User: The target is an HNH endonuclease signature motif containing protein from Rhodococcus, possibly just one domain of it: MTRISTVEDRFFDKLSESSTGCWRWIARRDRDGYGQFRVNRRTVVAHRWAYEFLVGEIPEGLVLDHLCRERSCVNPFHLDPVTVAENVRRAQRPDLLTHCANRHPWTPESLYLPPRGGRVCRLCNRRRRGRQAAPS

The starting binder is a nanobody: QVQLQESGGGLVQSGGSLRLSCAASRNILDFLIMGWYRQAPGNQRELVASITMLGRTKYVDSVKGRFTISRDIAENTVYLQMNSLNPEDTAVYYCKGLIFQGGVYSTYWGKGTQVTVSS

Where do they meet?

Advisor: The site includes an acidic helical stretch of the target (Glu8, Asp9, Asp13) and hydrophobic target residues such as Phe12, Trp23, Phe53 and Leu54. The nanobody's CDR3 covers the acidic stretch, CDR1 and CDR2 lie by target Phe53 and Leu54, and the framework reaches target Ile4 and Thr6. Numbering runs sequentially along each chain, not by an antibody scheme. All structures and binding effects here are computed, not measured.

User: The starting nanobody is the baseline, then. What does valine in place of its Ile33 do?

Advisor: Ile33, in CDR1, rests against target Phe53. The variant is predicted to bind about as well, and the baseline stays. Valine still reaches Phe53, so isoleucine's extra carbon seems dispensable.

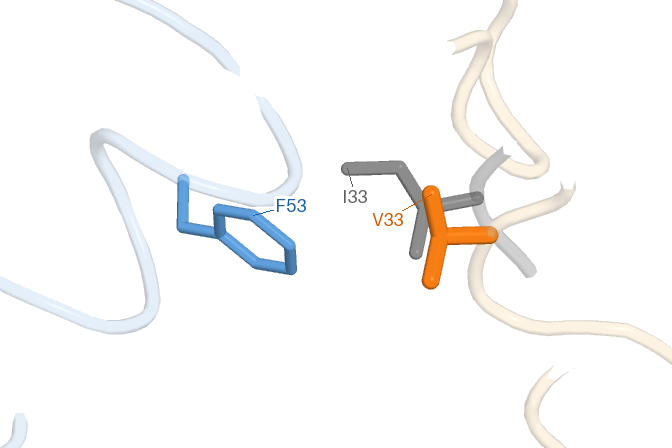
Valine in place of Ile33 beside target Phe53, with the old side chain gray, the new one orange and the target blue. Only one of the repeated predictions is pictured each time, with dashes for its possible hydrogen bonds; a bond that most other predictions lack is treated as absent in the text.

User: And valine in place of Gly102?

Advisor: This CDR3 glycine only grazes target Glu17. Predicted binding is essentially unchanged, so glycine remains. Valine's contact is just as faint, suggesting that the added side chain finds little to hold.

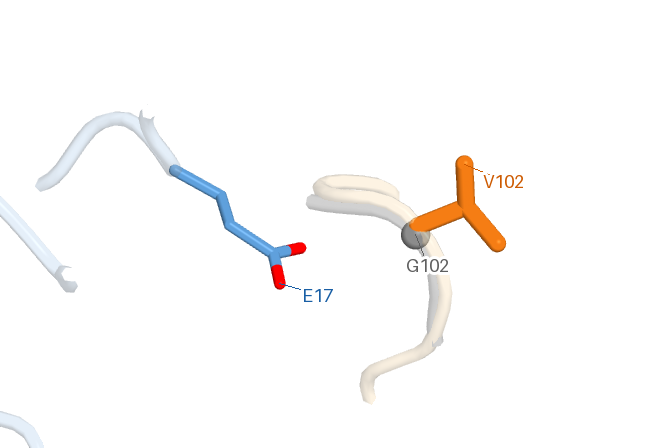
Valine in place of Gly102, with target Glu17.

User: What about valine in place of Thr107?

Advisor: Thr107, in CDR3, hydrogen-bonds to target Asp9. The variant is predicted to bind much like the baseline and is not adopted. Lacking a hydroxyl, valine merely brushes Asp9, and binder Tyr37, Lys96 and Trp109 lose contacts with target Thr6, apparently at little net cost.

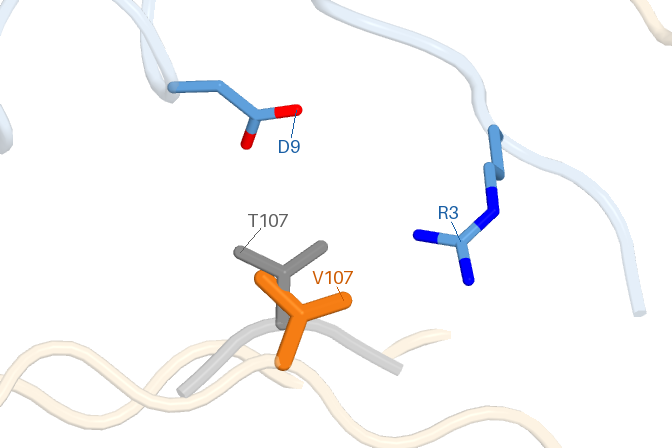
Valine in place of Thr107, with target Arg3 and Asp9.

User: How does phenylalanine in place of the binder's Leu54 fare?

Advisor: That CDR2 leucine hardly reaches target Phe77. With phenylalanine the design is predicted to bind better, and it becomes the baseline. The ring lies against target Leu54, Val55, Pro76 and Phe77, probably covering a hydrophobic patch that leucine left largely open. Binder Arg56 also gains contact with target Leu54, although binder Tyr37 and Lys96 lose hydrogen bonds.

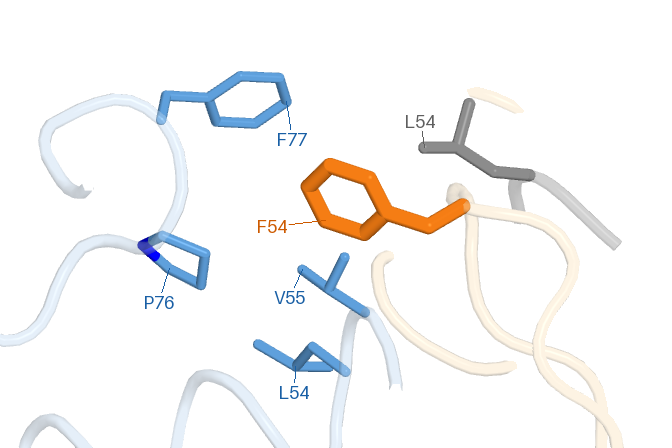
Phenylalanine in place of binder Leu54, with target Leu54, Val55, Pro76 and Phe77.

User: Suppose a trial combines tryptophan in place of Leu32, lysine in place of Phe54, leucine in place of Phe100 and asparagine in place of Gly103.

Advisor: Leu32 in CDR1 touches target Phe12 and Trp23, and Phe54 covers the hydrophobic patch. In CDR3, Phe100 meets target Phe12, Leu15, Glu17 and Trp23, while Gly103's backbone hydrogen-bonds to that glutamate. The combination is predicted to bind far worse and is dropped. No reliable bound structure emerges. Putting a charge on the hydrophobic patch may contribute, but no single mutation can be blamed.

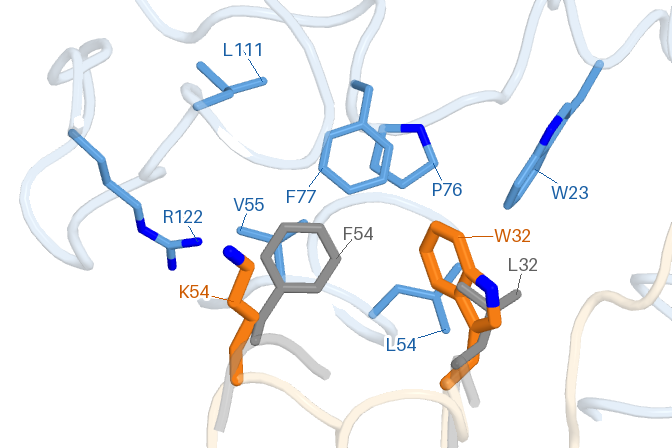
Lysine in place of Phe54 and tryptophan in place of Leu32, with target residues including Trp23, Val55 and Phe77.

User: What happens with arginine in place of Lys58?

Advisor: Lys58, in CDR2, makes only glancing contact with target Phe53. The arginine variant is predicted to bind better and is carried forward. Arg58 settles against Phe53, plausibly because its broad, flat guanidinium group suits an aromatic neighbor better than lysine's small amine does.

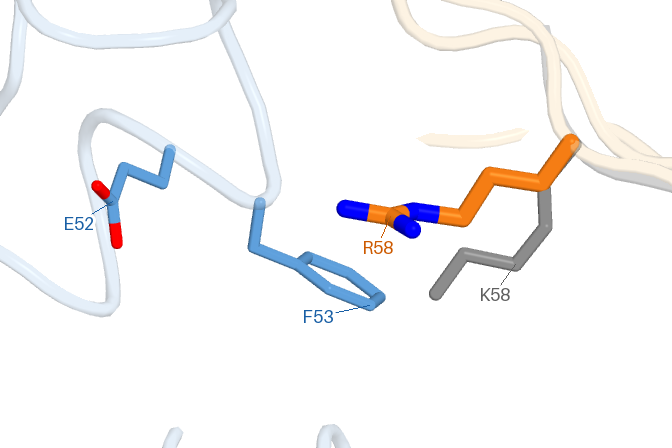
Arginine in place of Lys58, with target Glu52 and Phe53.

User: How about valine in place of Ile33, tyrosine in place of Thr52, alanine in place of Lys96 and serine in place of Tyr105?

Advisor: Ile33 now touches target Glu8, Phe53 and Leu54, and Thr52 in CDR2 hydrogen-bonds to that leucine's backbone. In CDR3, Lys96 skims target Thr6, Glu8 and Asp9, while Tyr105 hydrogen-bonds to target Asp9 and leans on target Phe12. Predicted binding is far worse, so the baseline holds. The complex cannot be modelled with confidence. Crowding at position 52, or losing a positive charge and a ring beside the acidic helix, could each be responsible.

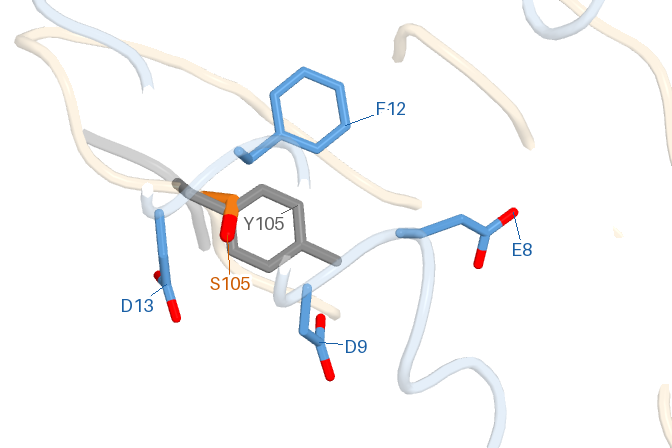
Serine in place of Tyr105, with target Glu8, Asp9, Phe12 and Asp13.

User: And tyrosine in place of Ile33, tryptophan in place of Arg58, phenylalanine in place of Leu98 and tryptophan in place of Gly102?

Advisor: Ile33 has the contacts just described, and Arg58 lies on target Phe53. In CDR3, Leu98 touches target Phe12 and Gly102's backbone bonds to target Glu17. This set is predicted to bind far worse and is discarded. Trp58 has no lasting contact, Tyr33 misses target Leu54, and binder Tyr105 trades target Asp9 for Asp13. Phe98 and Trp102 keep their predecessors' contacts. So much added bulk may disturb the fit, though the individual effects cannot be separated.

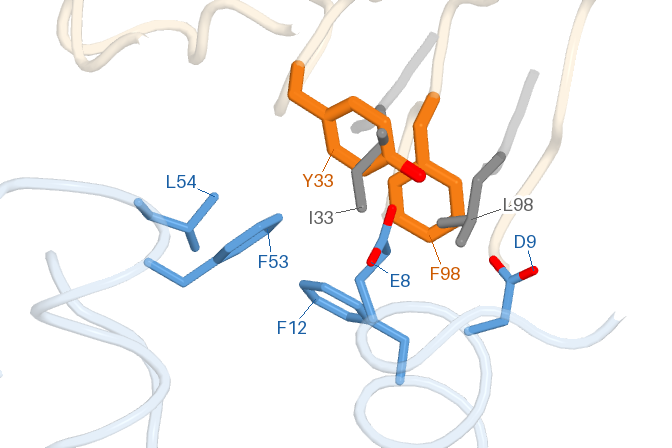
Tyrosine in place of Ile33 and phenylalanine in place of Leu98, with target Glu8, Asp9, Phe12, Phe53 and Leu54.

User: What does valine in place of Ile33 do alone on this baseline?

Advisor: Isoleucine here spans target Glu8, Phe53 and Leu54. Again the two versions are predicted to bind about equally, and isoleucine stays. Valine retains only the Phe53 contact, which suggests the others add little.

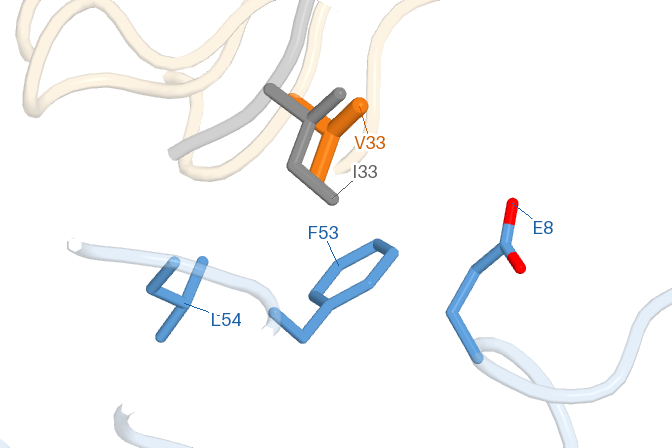
Valine in place of Ile33, with target Glu8, Phe53 and Leu54.

User: And valine in place of Thr107 on this baseline?

Advisor: Thr107 now only brushes target Asp9. This time the variant is predicted to bind better, and Val107 joins the baseline. Valine's contact with Asp9 is equally slight, and binder Arg45 and Trp109 lose target Ile4, so the contacts do not explain the gain. Possibly the hydroxyl is easier to give up once it has no hydrogen bond to the target.

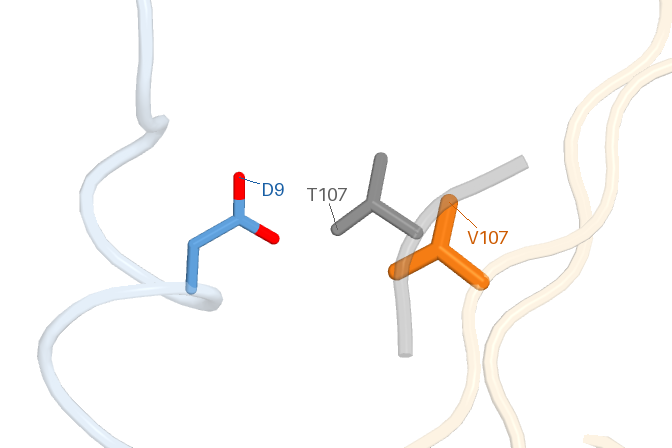
Valine in place of Thr107, with target Asp9.

User: What comes of isoleucine in place of Arg56?

Advisor: Arg56, in CDR2, hydrogen-bonds to the backbone of target Glu52 and runs along target Leu54, Val55 and Gly56. The mutant is predicted to bind worse and is set aside. Isoleucine keeps only Val55 and Gly56, and binder Phe54 slips off target Pro76. The reduced coverage may be the cost, more than the hydrogen bond, which binder Arg58 takes over.

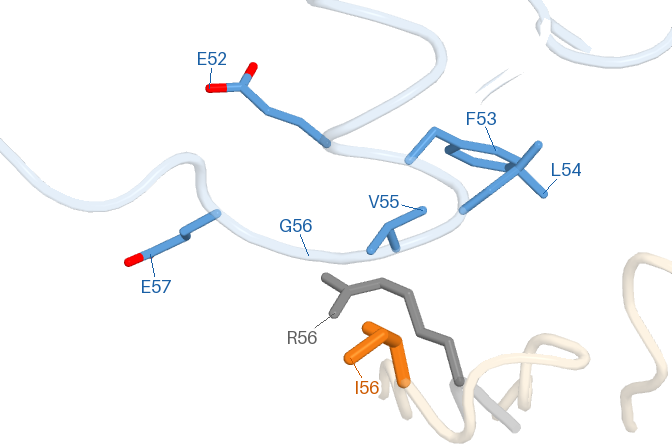
Isoleucine in place of Arg56, with target Glu52 through Glu57.

User: What about lysine in place of Arg58?

Advisor: Arg58 now both rests on target Phe53 and hydrogen-bonds to its backbone. With lysine, the design is predicted to bind worse, so arginine stays. Lysine makes no persistent contact, supporting the idea that the guanidinium's shape and hydrogen bonding matter beyond positive charge alone.

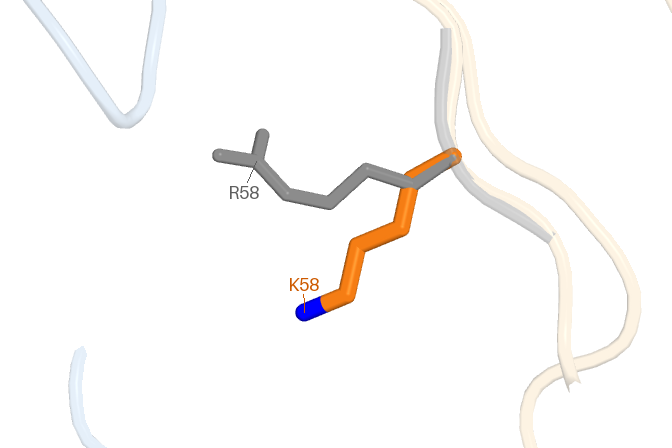
Lysine in place of Arg58, with the earlier binder overlaid on the new pose.

User: How does tyrosine in place of Phe100 compare?

Advisor: Phe100 sits among target Phe12, Leu15 and Trp23. Predicted binding stays level, leaving the baseline as it is. Tyrosine keeps those contacts, and binder Lys96 gains a salt bridge to target Glu8. The shared ring probably does the work, with the hydroxyl simply tolerated.

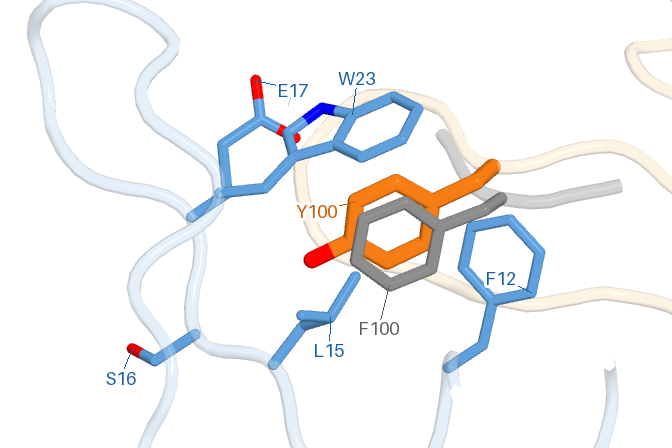
Tyrosine in place of Phe100, with target Phe12, Leu15, Ser16, Glu17 and Trp23.

User: And glutamate in place of Phe54?

Advisor: Phe54 covers target Leu54, Val55, Pro76 and Phe77. The glutamate variant is predicted to bind far worse and is not kept. Its placement on the target is too uncertain to give contacts. A carboxylate would likely pay heavily to shed water against this nonpolar surface.

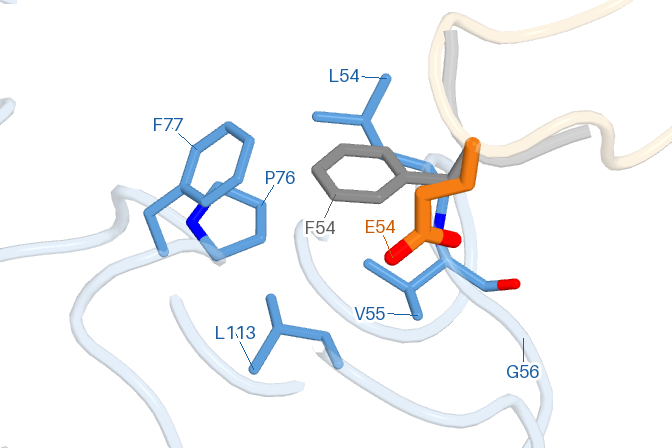
Glutamate in place of Phe54, overlaid on the earlier design's pose, with target residues including Leu54, Val55, Pro76 and Phe77.

User: What about methionine in place of Phe54?

Advisor: The ring being replaced covers that same patch. This variant, too, is predicted to bind far worse, and Phe54 remains. Methionine reaches only target Val55 and Phe77, and binder Arg58 loses its bond to the backbone of target Phe53. New contacts elsewhere with target Ile4 and Glu8 do not compensate. Hydrophobicity alone seems insufficient without the ring's broad, rigid face.

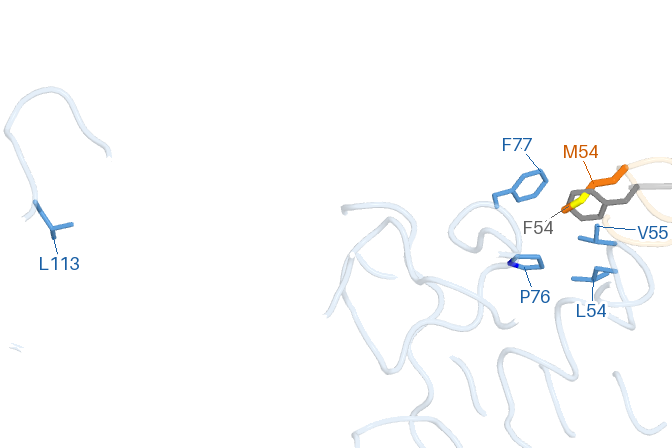
Methionine in place of Phe54, with target Leu54, Val55, Pro76, Phe77 and Leu113.

User: Suppose a trial has valine in place of Ile33, isoleucine in place of Met34, tyrosine in place of Arg56 and serine in place of Leu98.

Advisor: Ile33 touches target Glu8, Phe53 and Leu54, while its CDR1 neighbor Met34 has no stable target contact. Arg56 bonds to the backbone of target Glu52 and lines target Leu54 through Gly56, and Leu98 now meets target Glu8. The combination is predicted to bind better, and all four mutations enter the baseline.

Val33 keeps target Phe53, Tyr56 lies on target Val55 and Gly56, and neither Ile34 nor Ser98 steadily engages the target. Elsewhere in the binder, Phe54 extends to target Leu113, Arg58 bonds to the backbone of target Glu52, and Lys96 bonds to target Thr6, while Phe100 leaves target Phe12. The gain may come from these neighbors settling differently, but no one mutation can take the credit.

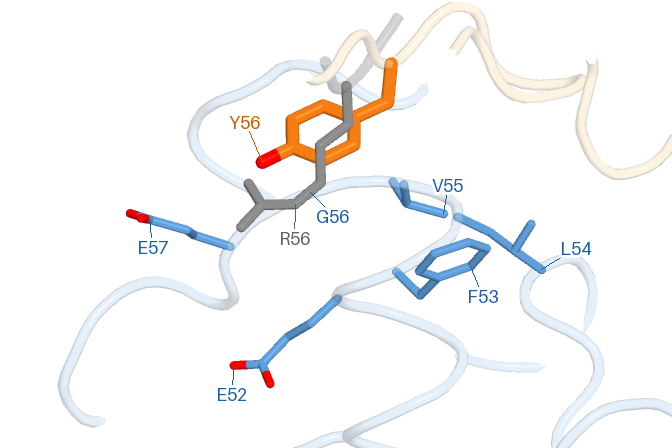
Tyrosine in place of Arg56, with target Glu52 through Glu57.

User: How about valine in place of Leu32, isoleucine in place of Tyr56, histidine in place of Gly102 and tyrosine in place of Val107?

Advisor: Leu32 touches target Phe12 and Trp23, and Tyr56 touches target Val55 and Gly56. Gly102's backbone bonds to target Glu17, and Val107 grazes target Asp9. The variant is predicted to bind about the same and is not adopted. Val32 loses target Trp23, Ile56 and His102 preserve the old contacts, and Tyr107 presses against target Asp9. Binder Phe54 loses target Leu113, and binder Phe100 exchanges target Ser16 and Glu17 for Phe12. Gains and losses may cancel.

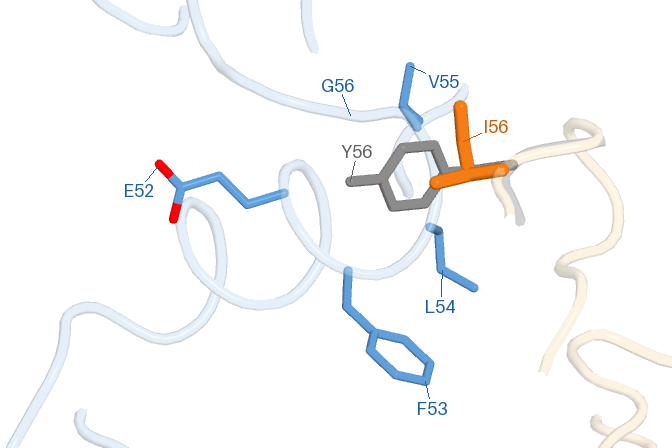
Isoleucine in place of Tyr56, with target Glu52 through Gly56.

User: And leucine in place of Phe54?

Advisor: Phe54 now spans target Leu54, Val55, Pro76, Phe77 and Leu113. Restoring leucine gives a design predicted to bind worse, so phenylalanine stays. Like methionine, leucine reaches only target Val55 and Phe77, probably covering too little of the patch.

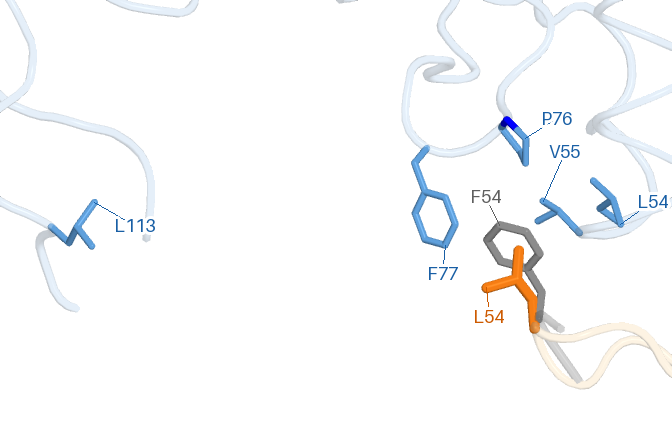
Leucine in place of Phe54, with target Leu54, Val55, Pro76, Phe77 and Leu113.

User: Which design comes out best overall?

Advisor: It is the current baseline: QVQLQESGGGLVQSGGSLRLSCAASRNILDFLVIGWYRQAPGNQRELVASITMFGYTRYVDSVKGRFTISRDIAENTVYLQMNSLNPEDTAVYYCKGSIFQGGVYSVYWGKGTQVTVSS

It differs from the start by Val33, Ile34, Phe54, Tyr56, Arg58, Ser98 and Val107. It is predicted to bind far better than the starting nanobody, and its interface is modelled with confidence.

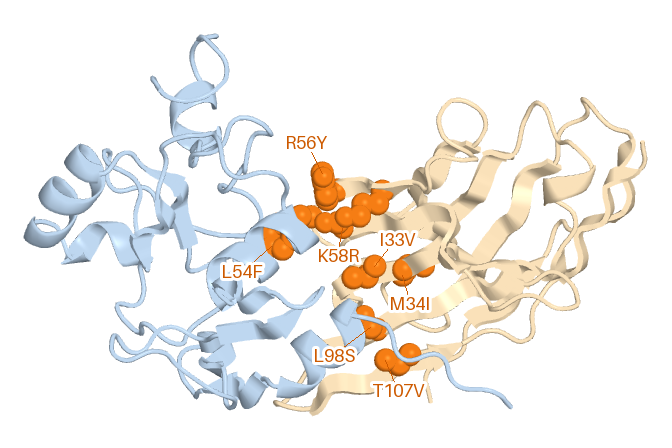
The final complex, with the target pale blue, the binder pale orange and side chains that differ from the start as orange spheres.

User: What does this target want from a binder?

Advisor: The clearest preferences lie in CDR2. The predictions favor phenylalanine at binder position 54, spread over the patch around target Val55 and Phe77, and arginine at 58, lying on target Phe53 and hydrogen-bonding to the nearby backbone. Arginine does better than isoleucine at 56, while tyrosine there is supported only in combination. Valine at 107 helps in one background and is neutral in another.

In CDR3, the modelled interface has Lys96 pairing with target Glu8 and Asp9, Tyr105 against target Asp9, Phe12 and Asp13, and an aromatic ring at 100 beside target Leu15 and Trp23. Lys96 and Tyr105 are never mutated alone, so their importance is inferred. Position 100 accepts phenylalanine or tyrosine, and CDR1 position 33 accepts isoleucine or valine.

The predictions argue against glutamate, methionine or leucine at 54 and lysine at 58. They also disfavor the combinations that add several bulky rings at once or replace several well-seated side chains with very different ones.